# Designing a minibinder for nuclear body protein SP140-like protein

The target is nuclear body protein SP140-like protein.

Target sequence: MLPKEQLKCEFLLLKIYCCSISSYFALKPHYSTELSRALKKPIWLNKIRKKLIRKLYSQVMWFVRDMRLIFQNHKEIYKDTKFINLGSQLETTFETNFRKIFAIQTISRNSC

Starting binder: EEEEEEEEEEEEAARFAEQKERILRAAERVLALAERVASASGLSPAEKEALLREYRRQLRKLFDIAMDFLERFASRRDRRRARRHARPARRRR

Structure prediction before any mutation:
């Protein structure tokens, strides 16, 4: 990963951590044994941060894949509509900021 | 007493929200500086790499502050609740 890409991933993760709902995703989840076995890969924000800081992501898309897996696991585990919607809100924030930070979106805007 | 505790929680939440906003503004400035460095024609590749490494280090400091703030806020709230449950109830009559 290029140094600029690494810094952008770290910035994106910081933006996610500053969302109030990120606290539900920051720590290792404590699932029942059967739910843990149903998940292909348990993942949480602090684990991703640790991998990112240690430069264990060789490409931006490996970082993005792990972030997306958090949201996929959340939808698979929980059935409460309000809690699922919290995860969807954080997912939308992540995807919007990922596109803004890594994609050149040339939008002619004169408004704030 | 519940009113006093609610006011303290609201003040801490406001301070945390203010700190998060300050952290994000500082981080956006760091990212903007990094973009200027990456496009600068007057810097060698080695100079660009050194500056980007420094900006990355600054970003990590901001991240550590955000994490420490969140962890301490949650821990303080939990310790306050545990302390209240562990103390014998005082009679107010």
């Amino acid at each position: 990963m290029l140094p600029k890409e690494q810094l952008k991933c770290e910035f994106l993760l910081l933006k996610i951590y500053c969302c109030s709902i990120s606290s539900y995703f920051a720590l290792k989840p404590h699932y029942s044994t059967e739910l843990s076995r149903a998940l292909k890969k348990p993942i949480w924000l602090n684990k991703i941060r640790k991998k990112l800081i240690r430069k264990l992501y060789s490409q931006v898309m490996w970082f993005v894949r792990d972030m997306r897996l958090i949201f996929q696991n959340h939808k698979e585990i929980y059935k409460d509509t309000k809690f699922i919607n919290l995860g969807s809100q954080l997912e939308t924030t992540f995807e919007t900021n990922f596109r803004k930070i890594f994609a050149i979106q040339t939008i002619s805007r004169n408004s704030c | 007493e519940e009113e006093e505790e609610e006011e303290e929680e609201e003040e801490e939440a406001a301070r945390f929200a203010e700190q998060k906003e300050r952290i994000l503004r500082a981080a956006e400035r760091v990212l903007a500086l990094a973009e200027r460095v990456a496009s600068a024609s007057g810097l060698s590749p080695a100079e660009k790499e050194a500056l980007l490494r420094e900006y990355r280090r600054q970003l990590r400091k901001l991240f550590d502050i955000a994490m420490d703030f969140l962890e301490r806020f949650a821990s303080r709230r939990d310790r306050r609740r545990a302390r209240r449950h562990a103390r014998p109830a005082r009679r107010r009559r």

Every structure and reported effect here rests on a computational prediction, not a measurement.

## Around target Glu10 and Leu14

Problem: Step 1 makes R56K in binder helix 2. How does it compare with the starting design?

Solution: The substitution is predicted to be harmless, and the starting sequence remains the working design. Arg56 packs against target Gln6 and Leu7 and forms a salt bridge with Glu10. Lysine touches Leu7 and Glu10 without that bridge, but binder Arg60 now pairs with Glu10, which may compensate. Both side chains at position 56 lie near the like charge of target Lys55.

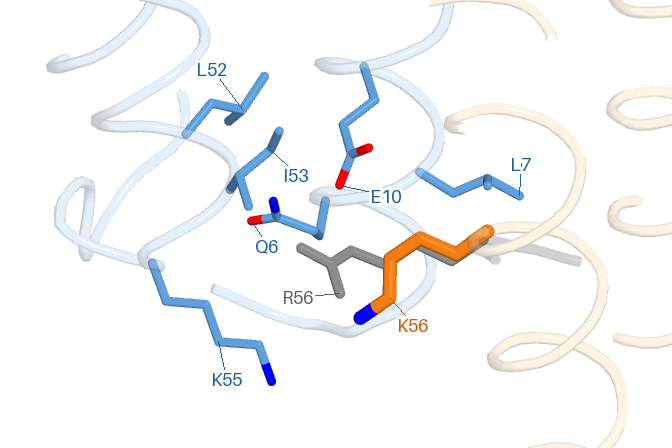
R56K near target Gln6, Leu7, Glu10 and Lys55, with the old side chain gray, the new one orange and target residues blue. Dashes in these pictures mark polar contacts in a single prediction; the description keeps to bonds found in a majority of the models.

Problem: Step 2 makes L62A, also in helix 2. What happens?

Solution: This variant is expected to be a weaker binder and is dropped. Leucine and alanine both only graze target Leu14, so direct contact explains little. Elsewhere, binder Glu28 loses its salt bridge to target Lys15. A longer side chain at 62 may help position the binder's helices, though that is an inference.

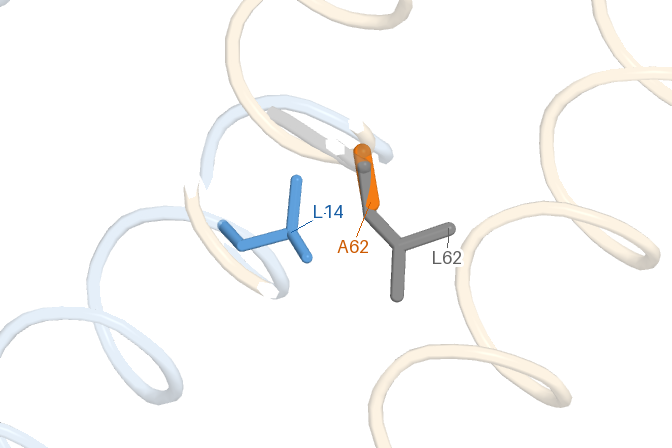
L62A beside target Leu14.

Problem: What is the effect of I23F + A27I + E35I, all in helix 1, in step 3?

Solution: The combination is predicted to be very harmful and is discarded. Beforehand, binder Ile23 rests on target Leu14 and Cys18, Ala27 rests on Phe11, and Glu35 brushes Lys4 and Lys8. The variant cannot be placed reliably on the target. Larger side chains at 23 and 27 may crowd a close fit, but no substitution can be blamed individually.

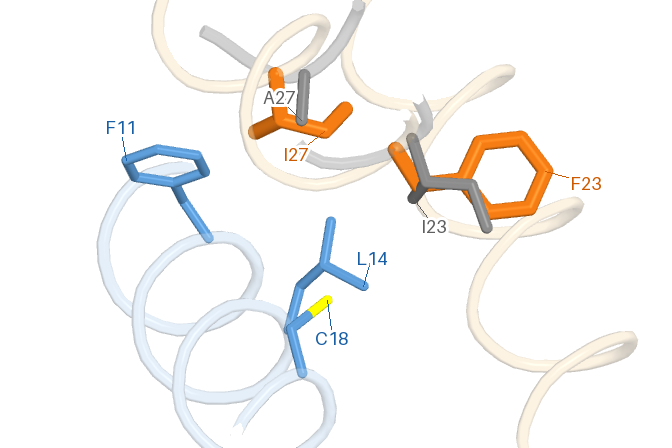
A27I and I23F with target Phe11, Leu14 and Cys18.

Problem: Step 4 makes A66I in helix 2. How does the binder fare?

Solution: A66I is predicted to be helpful and enters the working design. Alanine hardly reaches target Leu14, whereas isoleucine packs against Tyr17 and Cys18. The larger, branched hydrocarbon probably fills space that alanine leaves empty, covering an aromatic ring and a largely nonpolar cysteine.

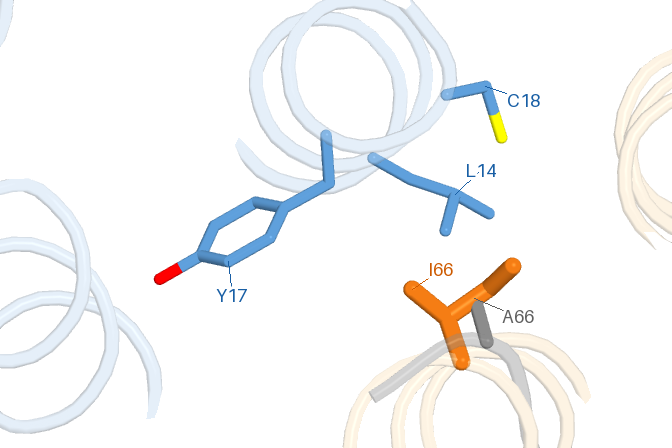
A66I with target Leu14, Tyr17 and Cys18.

## The binder's periphery and the edge at target Lys4

Problem: Does A86E, near the binder's C-terminus, matter in step 5?

Solution: It is predicted to be harmless, and the working design keeps alanine. Neither residue makes lasting contact with the target, so the added negative charge has no evident partner to attract or repel.

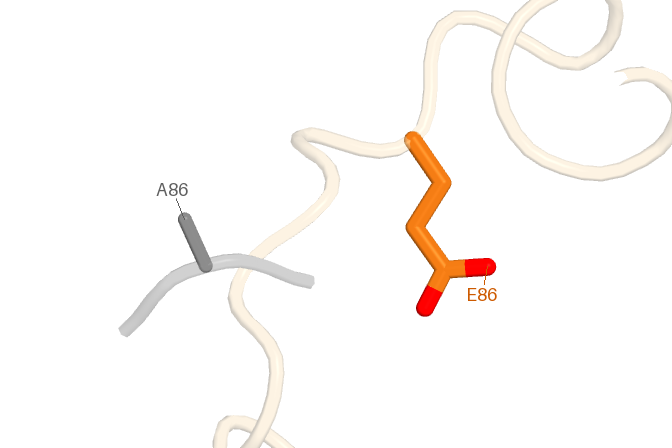
A86E, with the old binder laid onto the new pose and no target residue close enough to draw.

Problem: Step 6 reverses a charge in helix 1 with R25E. What follows?

Solution: Predicted binding stays about the same, and the substitution is not kept. Neither arginine nor glutamate engages the target consistently, which probably explains why the sign of the charge matters so little.

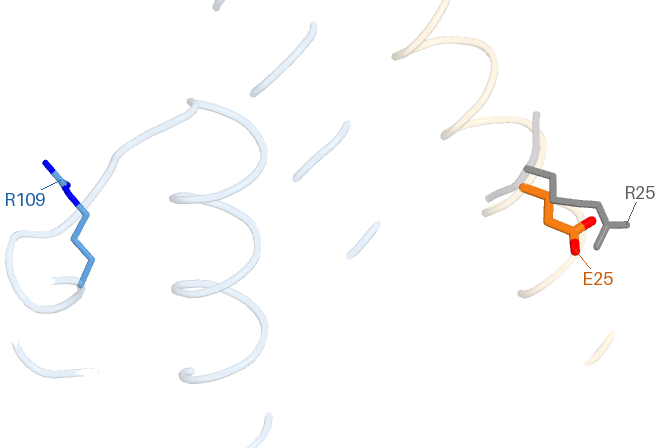
R25E with target Arg109.

Problem: Step 7 lengthens a helix 1 side chain with A38M. What is the result?

Solution: The longer side chain is predicted to be harmless but is not adopted. Methionine packs against target Lys4 just as alanine does, and binder Ile23 picks up contact with target Cys18. A flexible lysine at the edge of the site may offer little more surface to bury.

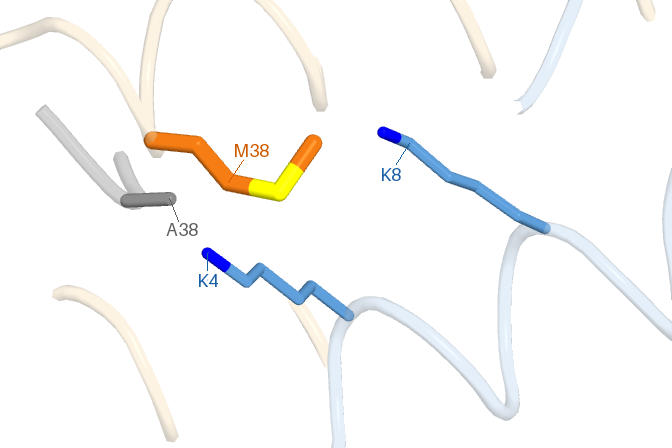
A38M with target Lys4 and Lys8.

Problem: How does L31W + E35W + L52M, spanning both helices, fare in step 8?

Solution: The variant is expected to be a much weaker binder and is set aside. In the working design, binder Leu31 lies against target Phe11, Glu35 skims Lys8, and Leu52 lightly touches Pro3, Lys4 and Leu7. No dependable arrangement of the complex emerges after the change. Two tryptophans a helical turn apart may be too bulky, although their effects cannot be separated from each other or from L52M.

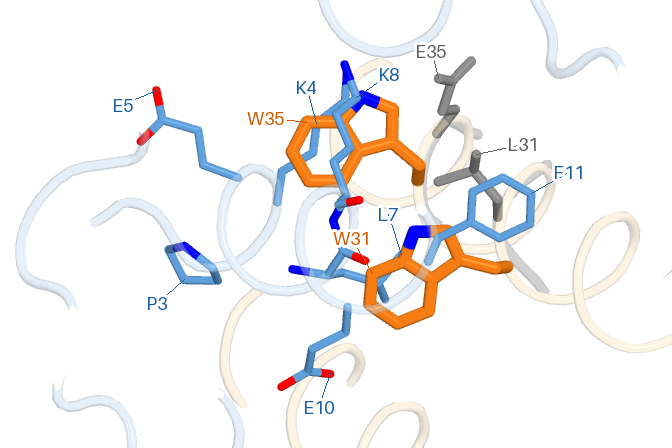
L31W and E35W laid onto the earlier design's pose, near target Lys4, Leu7, Lys8 and Phe11.

## The rim at target Ser22 and the surface of helix 1

Problem: Step 9 combines L24Y + E28A in helix 1 with L70Y in helix 2. What do they do?

Solution: Together they are predicted to be very harmful, so the working design stands. Binder Tyr24 keeps leucine's packing on target Lys15 and Cys18 and adds a hydrogen bond to Lys15. Ala28 gives up most of glutamate's contact with target Phe11. Where Leu70 rests on target Tyr17, Tyr70 also reaches Ser22, Ser23 and Ala26, hydrogen bonding to Ser22 and the Tyr17 backbone.

The binder shifts, bringing its Phe63 against target Glu10 and its Met67 against Asn46. The added contacts do not explain the loss; the new rings may be accommodated only at the cost of a poorer overall fit.

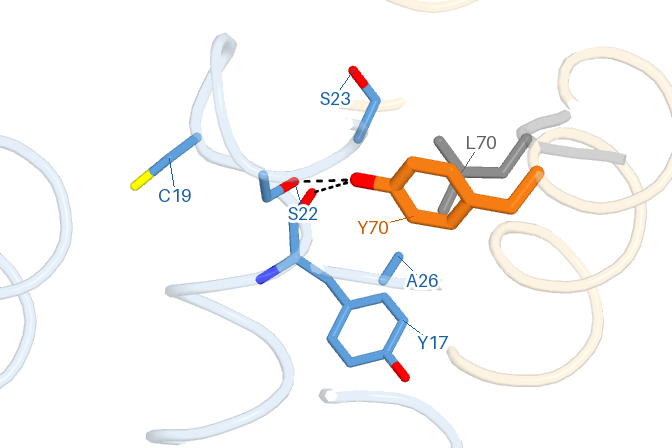
L70Y with target Tyr17, Ser22, Ser23 and Ala26.

Problem: What comes of R25S + L52F + L70Q in step 10?

Solution: This set is predicted to be harmless and is not carried forward. Binder position 25 stays out of contact. Phe52 packs on target Pro3, Lys4 and Leu7, which leucine only grazes. Gln70 trades leucine's packing on target Tyr17 for hydrogen bonds to that residue's backbone and to Ser22.

Elsewhere, binder Tyr55 gains contact with target Leu7 as Ala34 loses it, and Arg56 hydrogen bonds to the backbone of target Ile53. Gains and losses may cancel, particularly as new hydrogen bonds often just replace bonds to water.

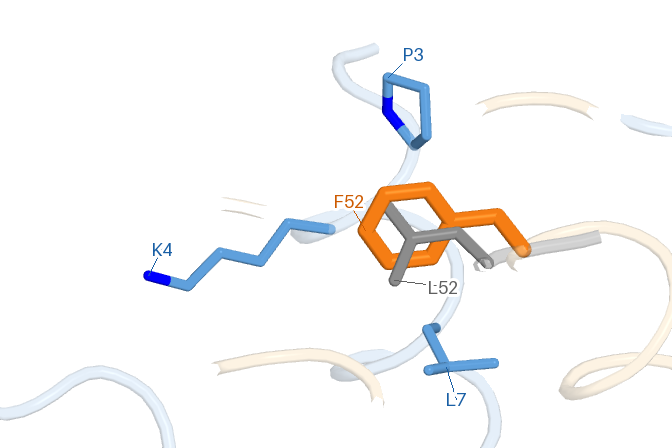
L52F with target Pro3, Lys4 and Leu7.

Problem: Step 11 shortens a helix 1 side chain with R25A. Does the prediction move?

Solution: Expected binding is essentially unchanged, and Arg25 stays. Alanine, like arginine, has no steady partner on the target. A salt bridge appears between binder Glu35 and target Lys4 without evident benefit.

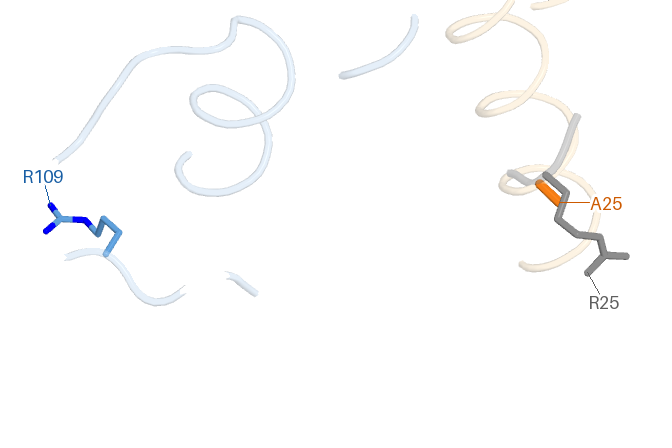
R25A with target Arg109.

Problem: What does E21S, a turn earlier in helix 1, do in step 12?

Solution: It too is predicted to be harmless and is left out. Neither glutamate nor serine holds a contact with the target. Binder Arg60 comes close to the like charge of target Arg49, at no apparent net cost.

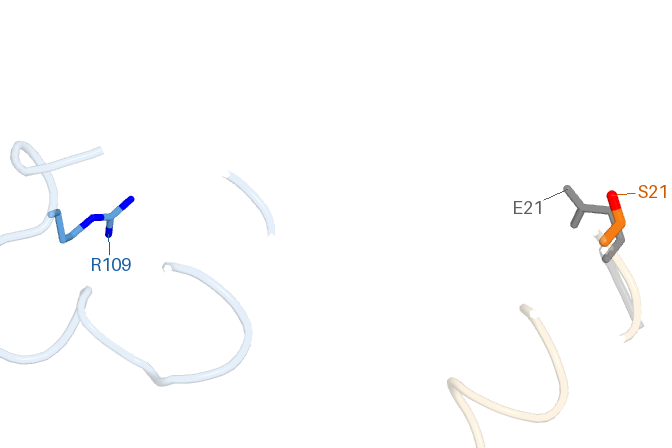
E21S with target Arg109.

## Helix 2 and its neighbours along the target face

Problem: Step 13 joins K20H in helix 1 to L59A + R60Y in helix 2. How does the variant compare?

Solution: A far weaker binder is expected, and the substitutions are rejected. Before the change, binder Lys20 touches target Cys18, Leu59 packs among Glu10, Phe11 and Leu14, and Arg60 lies on Ile53. Afterwards the binder's placement is too uncertain to assign contacts. Removing most of a central leucine could leave a hydrophobic gap, but the other two substitutions may contribute.

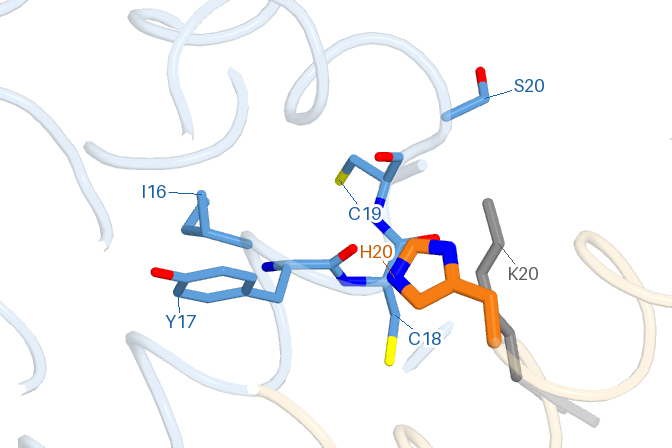
K20H laid onto the earlier design's pose, near target Tyr17, Cys18 and Cys19.

Problem: Step 14 makes R60L + L62K + M67S, all in helix 2. What is the outcome?

Solution: The result is expected to be a stronger binder, and all three join A66I in the working design. Leu60 keeps arginine's contact with target Ile53 and adds packing on Glu10. Lys62 loses leucine's faint touch on target Leu14, while Ser67 contacts Tyr17 and Arg49 as methionine did. Binder Leu31 gains contact with target Leu7 as Ala34 loses it, Glu35 pairs with target Lys4, and Arg56 bonds to the Ile53 backbone.

Leucine may suit the nonpolar Ile53 while removing a positive charge near target Arg49 and Lys55. Lysine at 62 may retain support that alanine lacks in step 2. Neither idea is tested separately, so the credit belongs to the set.

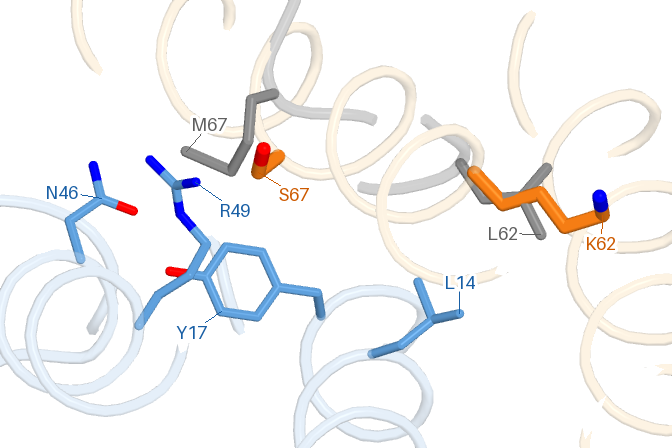
M67S and L62K with target Leu14, Tyr17, Asn46 and Arg49.

Problem: Step 15 replaces an aromatic ring in helix 2 with F63M. How is this received?

Solution: The swap is predicted to be harmless, though Phe63 is retained. Methionine keeps the contacts with target Leu13, Leu14, Tyr17 and Arg49 and adds Glu10, suggesting that this pocket needs nonpolar bulk more than a ring. Binder Glu71 gains contact with target Leu27, while Ala38 and Leu70 lose target Lys4 and Ala26, respectively.

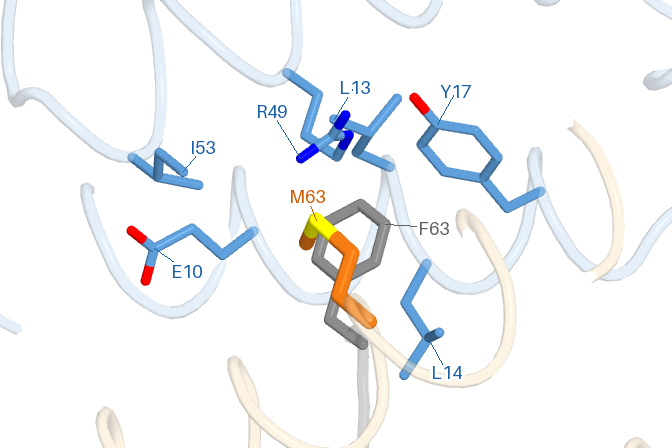
F63M with target Glu10, Leu13, Leu14, Tyr17 and Arg49.

Problem: What does E35Y + S67D + R77Y, spread over both helices, do in step 16?

Solution: These substitutions are predicted to be very harmful as a group and are not kept. Tyr35 loses glutamate's salt bridges to target Lys4 and Lys8. Tyr77 loses arginine's hydrogen bonds to the side chain and backbone of target Ser23, along with its packing on Ser23 and Tyr24. Asp67 exchanges serine's packing on target Tyr17 and Arg49 for a salt bridge to Arg49.

Binder Lys62 gains contact with target Leu14, but Ile66 loses it, and Ala38 and Leu70 part from target Lys4 and Ser22. Losing polar anchors at both ends of the site plausibly outweighs the new bridge, though no substitution is isolated.

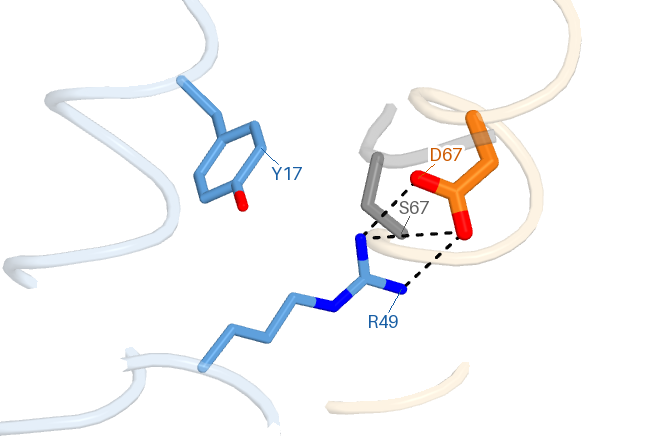
S67D with target Tyr17 and Arg49.

Problem: Step 17 makes L52I in binder helix 2. What is its effect?

Solution: Binding is predicted to be much the same, and leucine stays. Isoleucine packs on target Pro3 and Lys4, whereas leucine only brushes Pro3. Extra contact at this edge seems to add little.

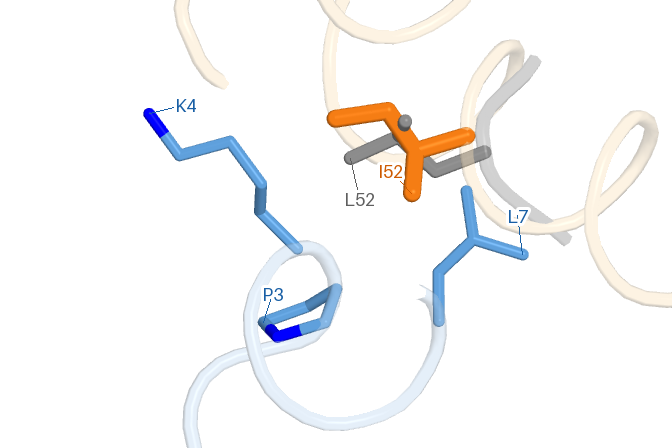
L52I with target Pro3, Lys4 and Leu7.

## The whole interface

The best design is the working design from step 14, carrying R60L + L62K + A66I + M67S. It has a confidently modelled interface and is expected to be a much stronger binder than the starting design.

Final binder: EEEEEEEEEEEEAARFAEQKERILRAAERVLALAERVASASGLSPAEKEALLREYRRQLLKKFDIISDFLERFASRRDRRRARRHARPARRRR

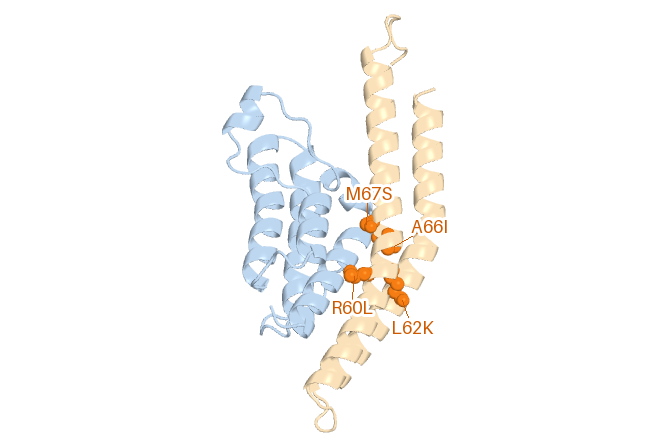
The final complex, with the target pale blue, the binder pale orange and side chains that differ from the start as orange spheres.

The predictions favor a closely fitted nonpolar core. Binder Ala27, Leu31 and Leu59 cover target Phe11, with both leucines also reaching Leu7, while Leu24 lies on Lys15 and Cys18. Phenylalanine or methionine at binder position 63 covers target Leu13, Leu14 and Tyr17. Isoleucine at 66, beside target Tyr17 and Cys18, is the only gain traced to a single substitution. Leu60 on target Ile53 and a small Ser67 by Tyr17 and Arg49 are favored as a set with Lys62.

Around that core, the favored design has complementary polar groups: binder Glu28 and Glu35 face target Lys15, Lys4 and Lys8, Arg56 faces Glu10, and Arg77 hydrogen bonds to Ser23. Lysine also serves at 56. Binder positions 21, 25, 38, 52 and 86 accept alternatives with no net gain.

The predictions argue against alanine at binder position 62. With less certainty, since these substitutions come in groups, they also disfavor crowding the contact face of helix 1 with large rings, shrinking Leu59, and giving up Glu35 and Arg77.